User: What chemical problem does a binder face on this DUF3303 domain-containing protein from Alphaproteobacteria?

Target: MRMMMRFSIPVERGNEAFEDGTLGQVIQTVITETKAEAAYFMLEGGERTGYIFFDLEDVALLPKWNEIMFAALDAAIDVVPALTFDDLKRGLSS

Starting minibinder: SREEALARLRTALEIVEEGRLPENAPAGANAVVFVVPLDEDEVVNVTVPLWGGVPLEELDPDSPEGKMSIETREKLKALIARLEQ

Computed backbone of the complex, before any changes:
């Protein structure tokens, strides 16, 4: 199932993690392990923010990745299905 | 797969050169990362900087932005060449 994971990192924790290299390492680990289709980075609400699009093969994998980001980055995380326009058309065409 | 890896690399190259974002790109993105499986045991993350949709040829090649984009383009070309061997 195609998923979108949005995360944001508190400024102070993001600064600490940037200085010691943890920020890049943790984010790269999650991107690689999800086999991300694409990951986008920006600032939202003044916080470092990322959007990871990936195919979720097993829902039991989510706690693994979420706990990594919670513990290392104090991240706030949202995970939702990511529909393409074709997915929407198929769902509406029954 | 090798075809999927090449498709991701070619998409990344198009973004660097033309400055045009993929359909689902979130507004305000300043970087995109592609996961490129080079083989069964090797995966490379390729980071493409975004400059508000400015194509590479409109960037000053001596600016930090231009230098980063040129370096990114050359890295992408090398990875494509490696996979096409």
């Amino acid at each position: 199932m195609r998923m979108m994971m949005r995360f944001s990192i508190p400024v102070e924790r993001g600064n600490e993690a940037f200085e010691d290299g943890t920020l890049g390492q943790v984010i790269q680990t999650v991107i690689t392990e999800t086999k991300a289709e694409a990951a986008y980075f920006m600032l939202e609400g003044g916080e470092r923010t990322g959007y990871i699009f990936f195919d979720l093969e097993d829902v039991a994998l989510l706690p693994k990745w979420n706990e990594i980001m919670f513990a290392a980055l104090d991240a706030a995380i949202d995970v939702v299905p990511a529909l393409t326009f074709d997915d929407l058309k198929r769902g509406l065409s029954s | 797969s090798r075809e999927e890896a090449l498709a991701r690399l070619r998409t990344a190259l198009e973004i660097v050169e033309e400055g045009r974002l993929p359909e689902n790109a979130p507004a305000g993105a300043n970087a995109v990362v592609f996961v490129v499986p080079l083989d069964e045991d090797e995966v490379v993350n390729v980071t493409v900087p975004l400059w508000g949709g400015v194509p590479l040829e409109e960037l000053d090649p001596d600016s930090p932005e231009g230098k980063m984009s040129i370096e990114t383009r050359e890295k992408l070309k090398a990875l494509i060449a490696r996979l096409e061997q």

Expert: It has to satisfy the backbone hydrogen-bonding groups of an exposed strand while fitting around aromatic and charged side chains. The starting binder pairs its first strand with the target's Ala39 and Phe41, and lays a loop over the target's Tyr40. All structures and binding effects here are computed, not measured. Each mutant is compared with the template, the best design so far.

User: What's the likely effect of changing the binder's alanine 25 to valine and alanine 29 to valine?

Expert: Likely a loss in binding. Both loop alanines rest against the target's Tyr40, and the mutant has no reliable docking position. Branched side chains may crowd the ring, though either mutation could be responsible.

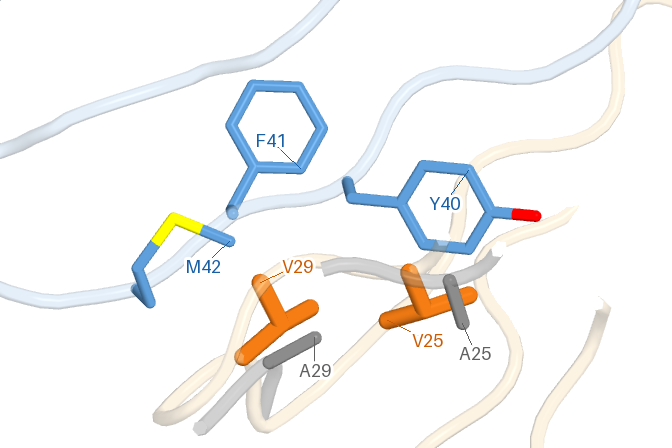
Valines 25 and 29 overlaid on the template's pose near target Tyr40, with old side chains gray, new ones orange and target residues blue. Each close-up shows one of several predicted models, with close polar atoms joined by dashes; a bond that most other predictions lack is treated as absent in the text.

User: Is arginine 8 to glutamine with phenylalanine 34 to alanine better, worse or the same?

Expert: Worse, by prediction. The binder's helical Arg8 hydrogen-bonds to the backbone of target Ala36, and its strand residue Phe34 touches target Ala38. Shortening both may remove those supports, and no convincing complex emerges.

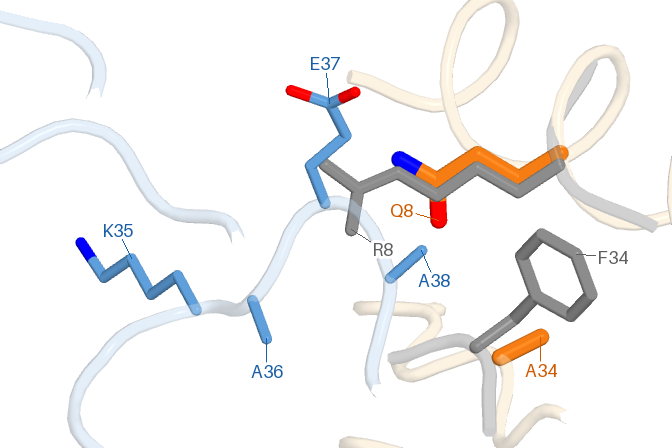
Glutamine 8 and alanine 34 overlaid on the template's pose near target Ala36 and Ala38.

User: How would you classify arginine 8 to glutamate alone: affinity-enhancing, affinity-reducing or neutral?

Expert: Affinity-reducing in the model, with no dependable pose. Glutamate cannot donate arginine's hydrogen bond to the target's Ala36 backbone, and its charge may repel the target's nearby Glu37.

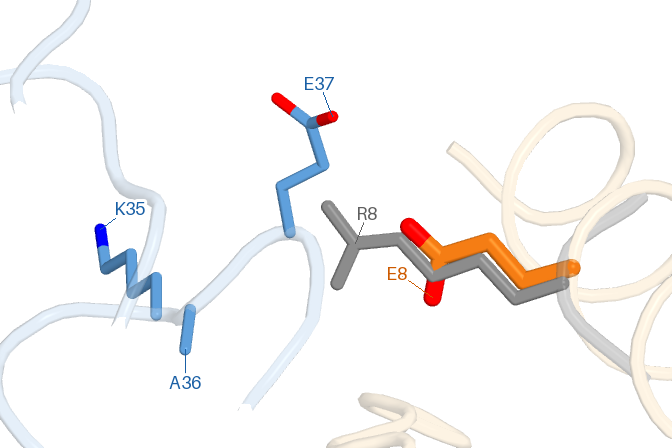
Glutamate 8 overlaid on the template's pose near target Ala36 and Glu37.

User: Would glycine 28 to aspartate hurt the binder's grip?

Expert: No, it is predicted to improve it. The loop glycine only grazes target Met42, whereas aspartate lies against both Met42 and Glu44. Binder Arg8 also gains contact with target Glu37, and binder Glu23 with target Phe85. The added contact, or a stiffer loop, may outweigh the like charge of Glu44. This mutant becomes the template.

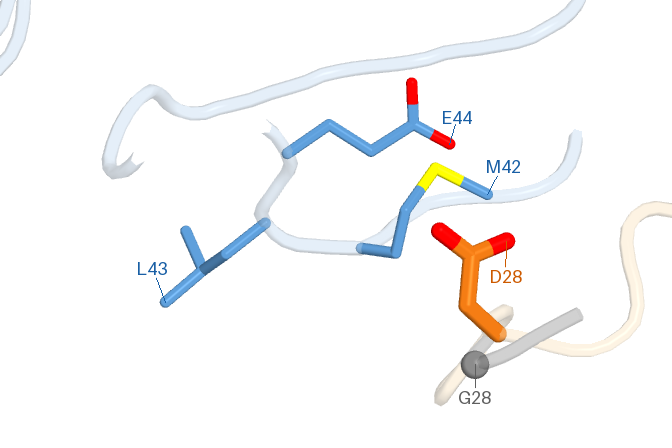
Aspartate 28 beside target Met42 and Glu44.

User: What's the likely effect of glutamate 23 to arginine, asparagine 24 to aspartate and alanine 31 to methionine?

Expert: Likely no real change, so the template stays. In the binder's loop, Glu23 touches target Thr84 and Phe85 and hydrogen-bonds to the latter's backbone; arginine just brushes Phe85. Binder Asp24 turns a hydrogen bond with target Arg2 into a salt bridge, but loses one to the target's Leu83 backbone and sits near its negative Glu37. On the binder's strand, Met31 adds packing against target Phe41. Gains and losses may cancel.

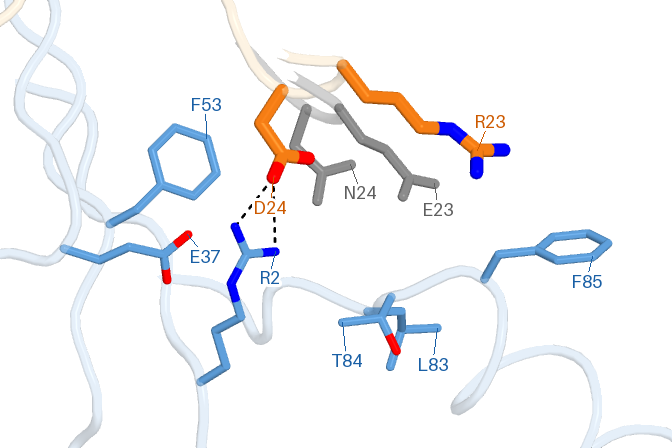
Arginine 23 and aspartate 24 near target Arg2, Glu37 and Phe85.

User: Is asparagine 24 to aspartate, aspartate 28 to alanine and valine 43 to isoleucine better, worse or the same?

Expert: The prediction is worse. Binder Asp24 makes the same trade, Ala28 keeps target Met42 but loses Glu44, and position 43 on the second strand still has no stable contact. Binder Arg8 and Glu23 also lose contacts, which new ones from Pro22 and Asn45 apparently fail to offset.

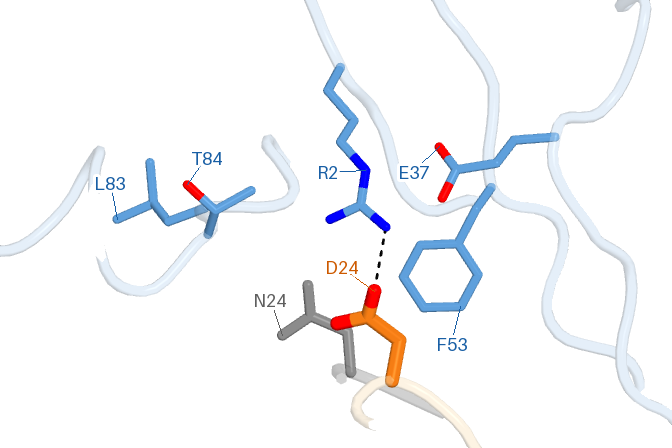
Aspartate 24 near target Arg2, Glu37 and Phe53.

User: How would you classify proline 22 to methionine, aspartate 28 to proline and valine 35 to isoleucine?

Expert: Strongly affinity-reducing, as computed, with no trustworthy pose. Binder Pro22 skims target Tyr40, Asp28 meets target Met42 and Glu44, and Val35 nestles against target Ile31 and Ala36. Removing one proline and adding another could reshape the loop, or isoleucine could be too bulky.

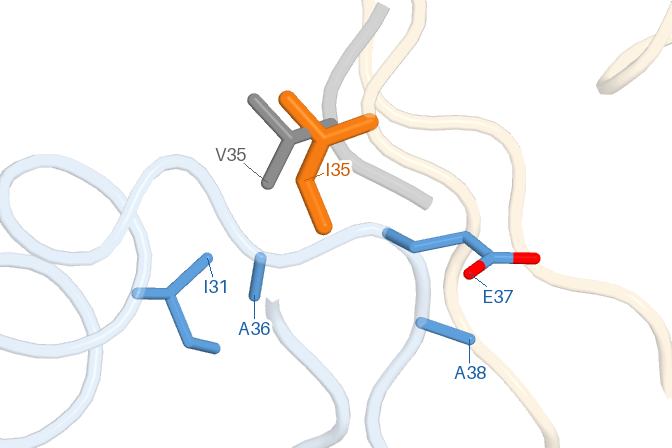
Isoleucine 35 near target Ile31 and Ala36.

User: Would asparagine 30 to valine hurt the grip?

Expert: Yes, it is predicted to weaken binding greatly, leaving the placement uncertain. Binder Asn30 pairs with target Phe41 through its backbone, which valine could also do, so the contacts don't explain this loss.

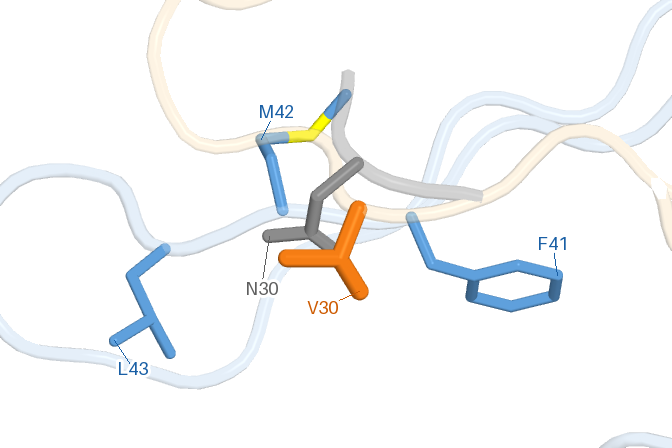
Valine 30 overlaid on the template's pose near target Phe41.

User: What's the likely effect of proline 26 to glutamine, alanine 29 to tryptophan and alanine 31 to isoleucine?

Expert: Likely a large loss, with no credible docking. Binder Pro26 fits against target Tyr40, Met42 and Tyr51, Ala29 also touches Tyr40, and Ala31 pairs with target Phe41. Losing the rigid proline or forcing in tryptophan could spoil this fit, but no mutation is isolated.

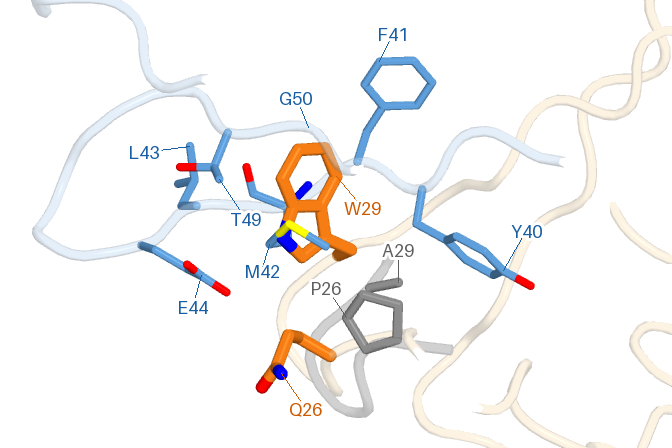
Glutamine 26 and tryptophan 29 overlaid on the template's pose near target Tyr40 and Met42.

User: Is valine 32 to alanine, valine 33 to tryptophan and valine 35 to tryptophan better, worse or the same?

Expert: Far worse in the model, which cannot settle on a pose. These strand valines contact the target's Tyr40, its Ala39 and Phe41, and its Ile31 and Ala36, respectively. Two tryptophans might wedge the strands apart; the alanine's share is unknown.

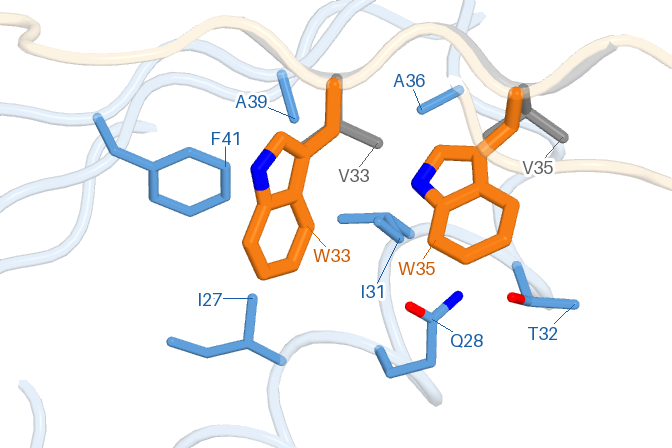
Tryptophans 33 and 35 overlaid on the template's pose near target Ile31, Ala36 and Phe41.

User: How would you classify leucine 21 to glutamine, glutamate 23 to methionine and alanine 29 to glycine?

Expert: Predicted to be strongly affinity-reducing, without a well-defined complex. Binder Leu21 has no lasting target contact, but methionine cannot reproduce Glu23's hydrogen bond to target Phe85, and glycine removes the methyl group facing target Tyr40. The loop may also become floppier.

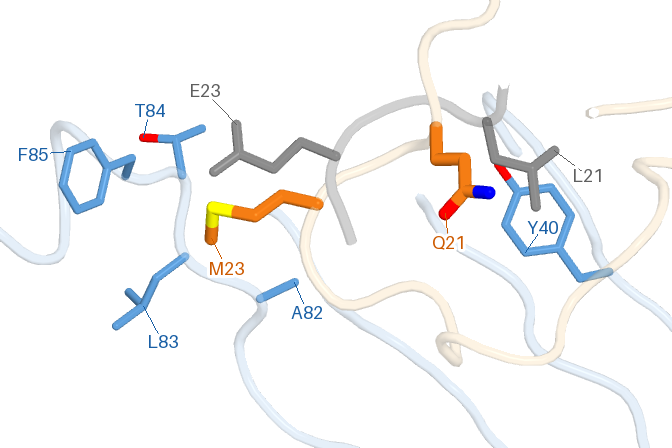
Glutamine 21 and methionine 23 near target Tyr40, Thr84 and Phe85.

User: Would asparagine 30 to valine with alanine 31 to arginine hurt the grip?

Expert: No, it should improve predicted binding, and both mutations enter the template. Both positions keep their backbone bonds to target Phe41, and binder Arg31 now packs against that residue too. Since Val30 alone fares badly, arginine makes the difference in this pair, perhaps through its long hydrocarbon stem. Methionine's similar contact brings no net gain in its own combination, so context seems to matter.

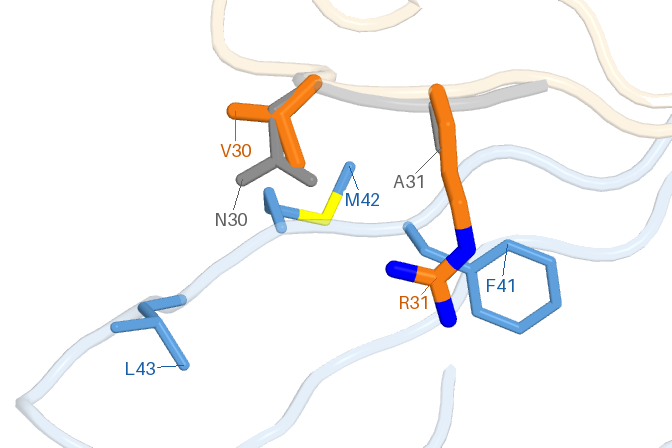
Valine 30 and arginine 31 beside target Phe41.

User: What's the likely effect of arginine 8 to glutamate and alanine 29 to glutamine?

Expert: Likely a large loss, with no reliable pose. Binder Arg8's contacts with target Ala36 and Glu37 are at stake, and glutamate there is already unfavorable alone. Glutamine may also fit poorly where Ala29 meets target Tyr40.

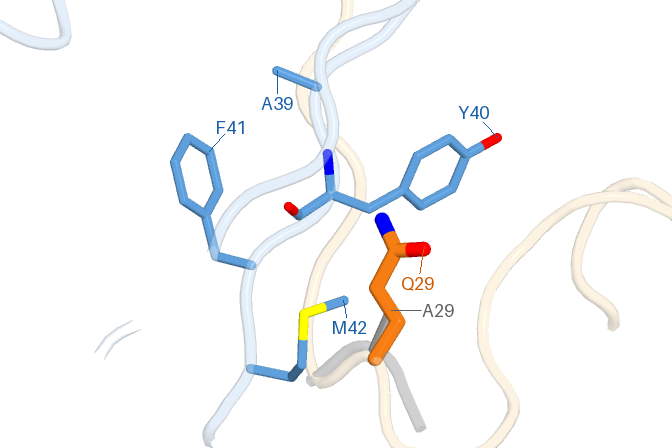
Glutamine 29 overlaid on the template's pose near target Tyr40.

User: Is asparagine 45 to leucine better, worse or the same?

Expert: Predicted to be far worse, with no convincing placement. In this template, Asn45 on the binder's second strand hydrogen-bonds to Gln28 in a target helix. Leucine is similar in size but cannot make that bond, suggesting that polarity matters here.

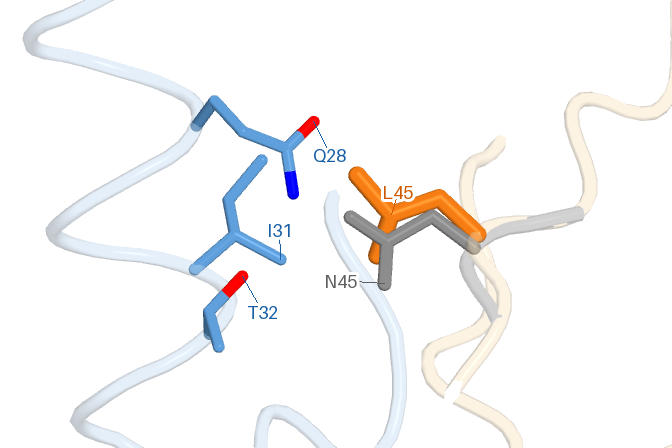
Leucine 45 overlaid on the template's pose near target Gln28 and Thr32.

User: How would you classify arginine 8 to tyrosine, glutamate 23 to phenylalanine and asparagine 45 to arginine?

Expert: Strongly affinity-reducing by prediction, and the docking is unresolved. The original residues hydrogen-bond to the target's Ala36, Phe85 and Gln28, respectively. Replacements of such different shapes may disrupt all of these bonds.

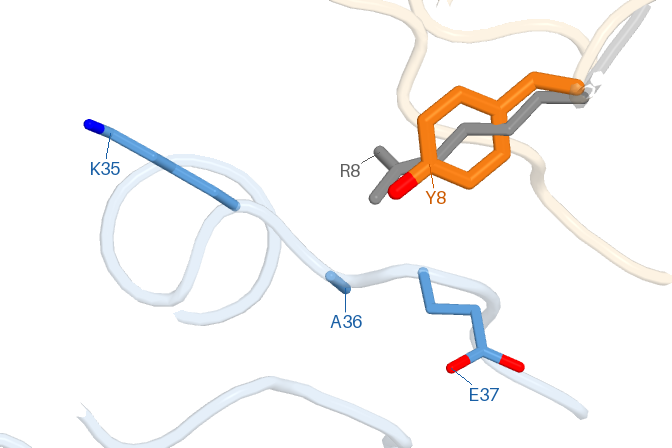
Tyrosine 8 overlaid on the template's pose near target Ala36 and Glu37.

User: Would valine 32 to alanine, phenylalanine 34 to isoleucine and valine 43 to arginine hurt the grip?

Expert: No, binding is expected to improve, so these are kept. Binder Ala32 still touches target Tyr40, Ile34 makes only glancing contacts where phenylalanine packed against target Ala38, and Arg43 just reaches target Lys35 and Ala36. Binder Leu21 now meets Tyr40, and Val35 gains packing and a backbone bond with target Glu37.

Meanwhile, binder Arg8 loses its bond to target Ala36, Glu23 its packing against target Phe85, and Val35 its contact with target Ile31. Smaller side chains may let the strands pair further, but no single mutation can be credited.

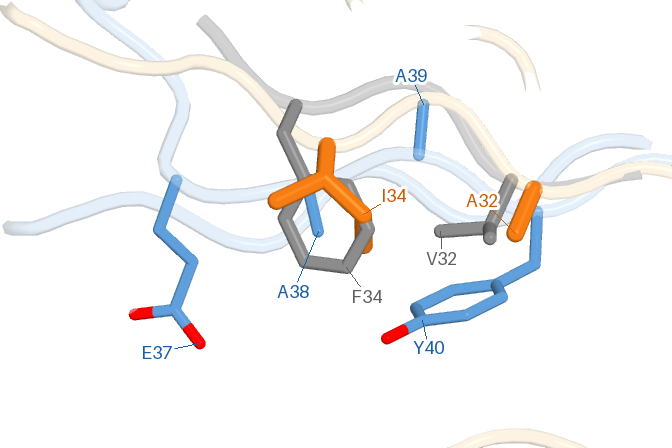
Alanine 32 and isoleucine 34 near target Glu37, Ala38 and Tyr40.

User: Which design is best overall, and what does this target want?

Expert: That latest mutant, predicted to bind far better than the start, with a confidently modelled interface.

Final sequence: SREEALARLRTALEIVEEGRLPENAPADAVRAVIVVPLDEDERVNVTVPLWGGVPLEELDPDSPEGKMSIETREKLKALIARLEQ

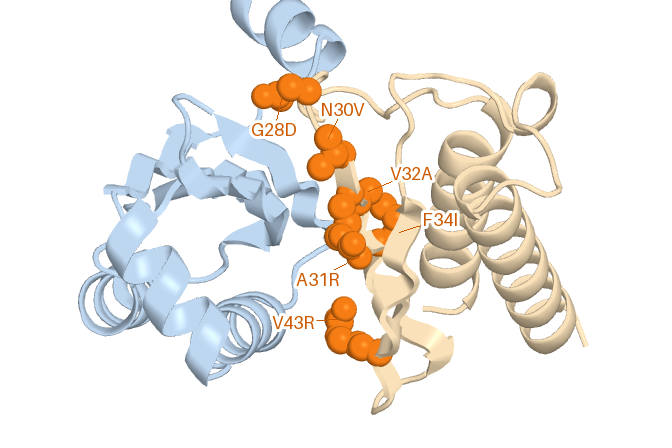
The final complex, with the target pale blue, the binder pale orange and side chains that differ from the start as orange spheres.

The predictions favor a binder strand whose positions 30, 31, 33 and 35 pair with the target's Phe41, Ala39 and Glu37 backbone, with valines at 33 and 35 and arginine at 31 accompanying Val30. Around target Tyr40, they favor compact binder residues: Ala25, Pro26, Ala29 and Ala32. Binder Asp28 does better than glycine beside target Met42 and Glu44.

Polar binder residues hold the edges: Arg8 by target Glu37, Glu23 by Phe85, Asn24 by Arg2 and Leu83, and Asn45 by Gln28. The predictions disfavor glutamate at binder position 8, leucine at 45 and Val30 alone. Extra bulk at 25, 29, 33 or 35 also looks risky, though that evidence comes only from combined mutations.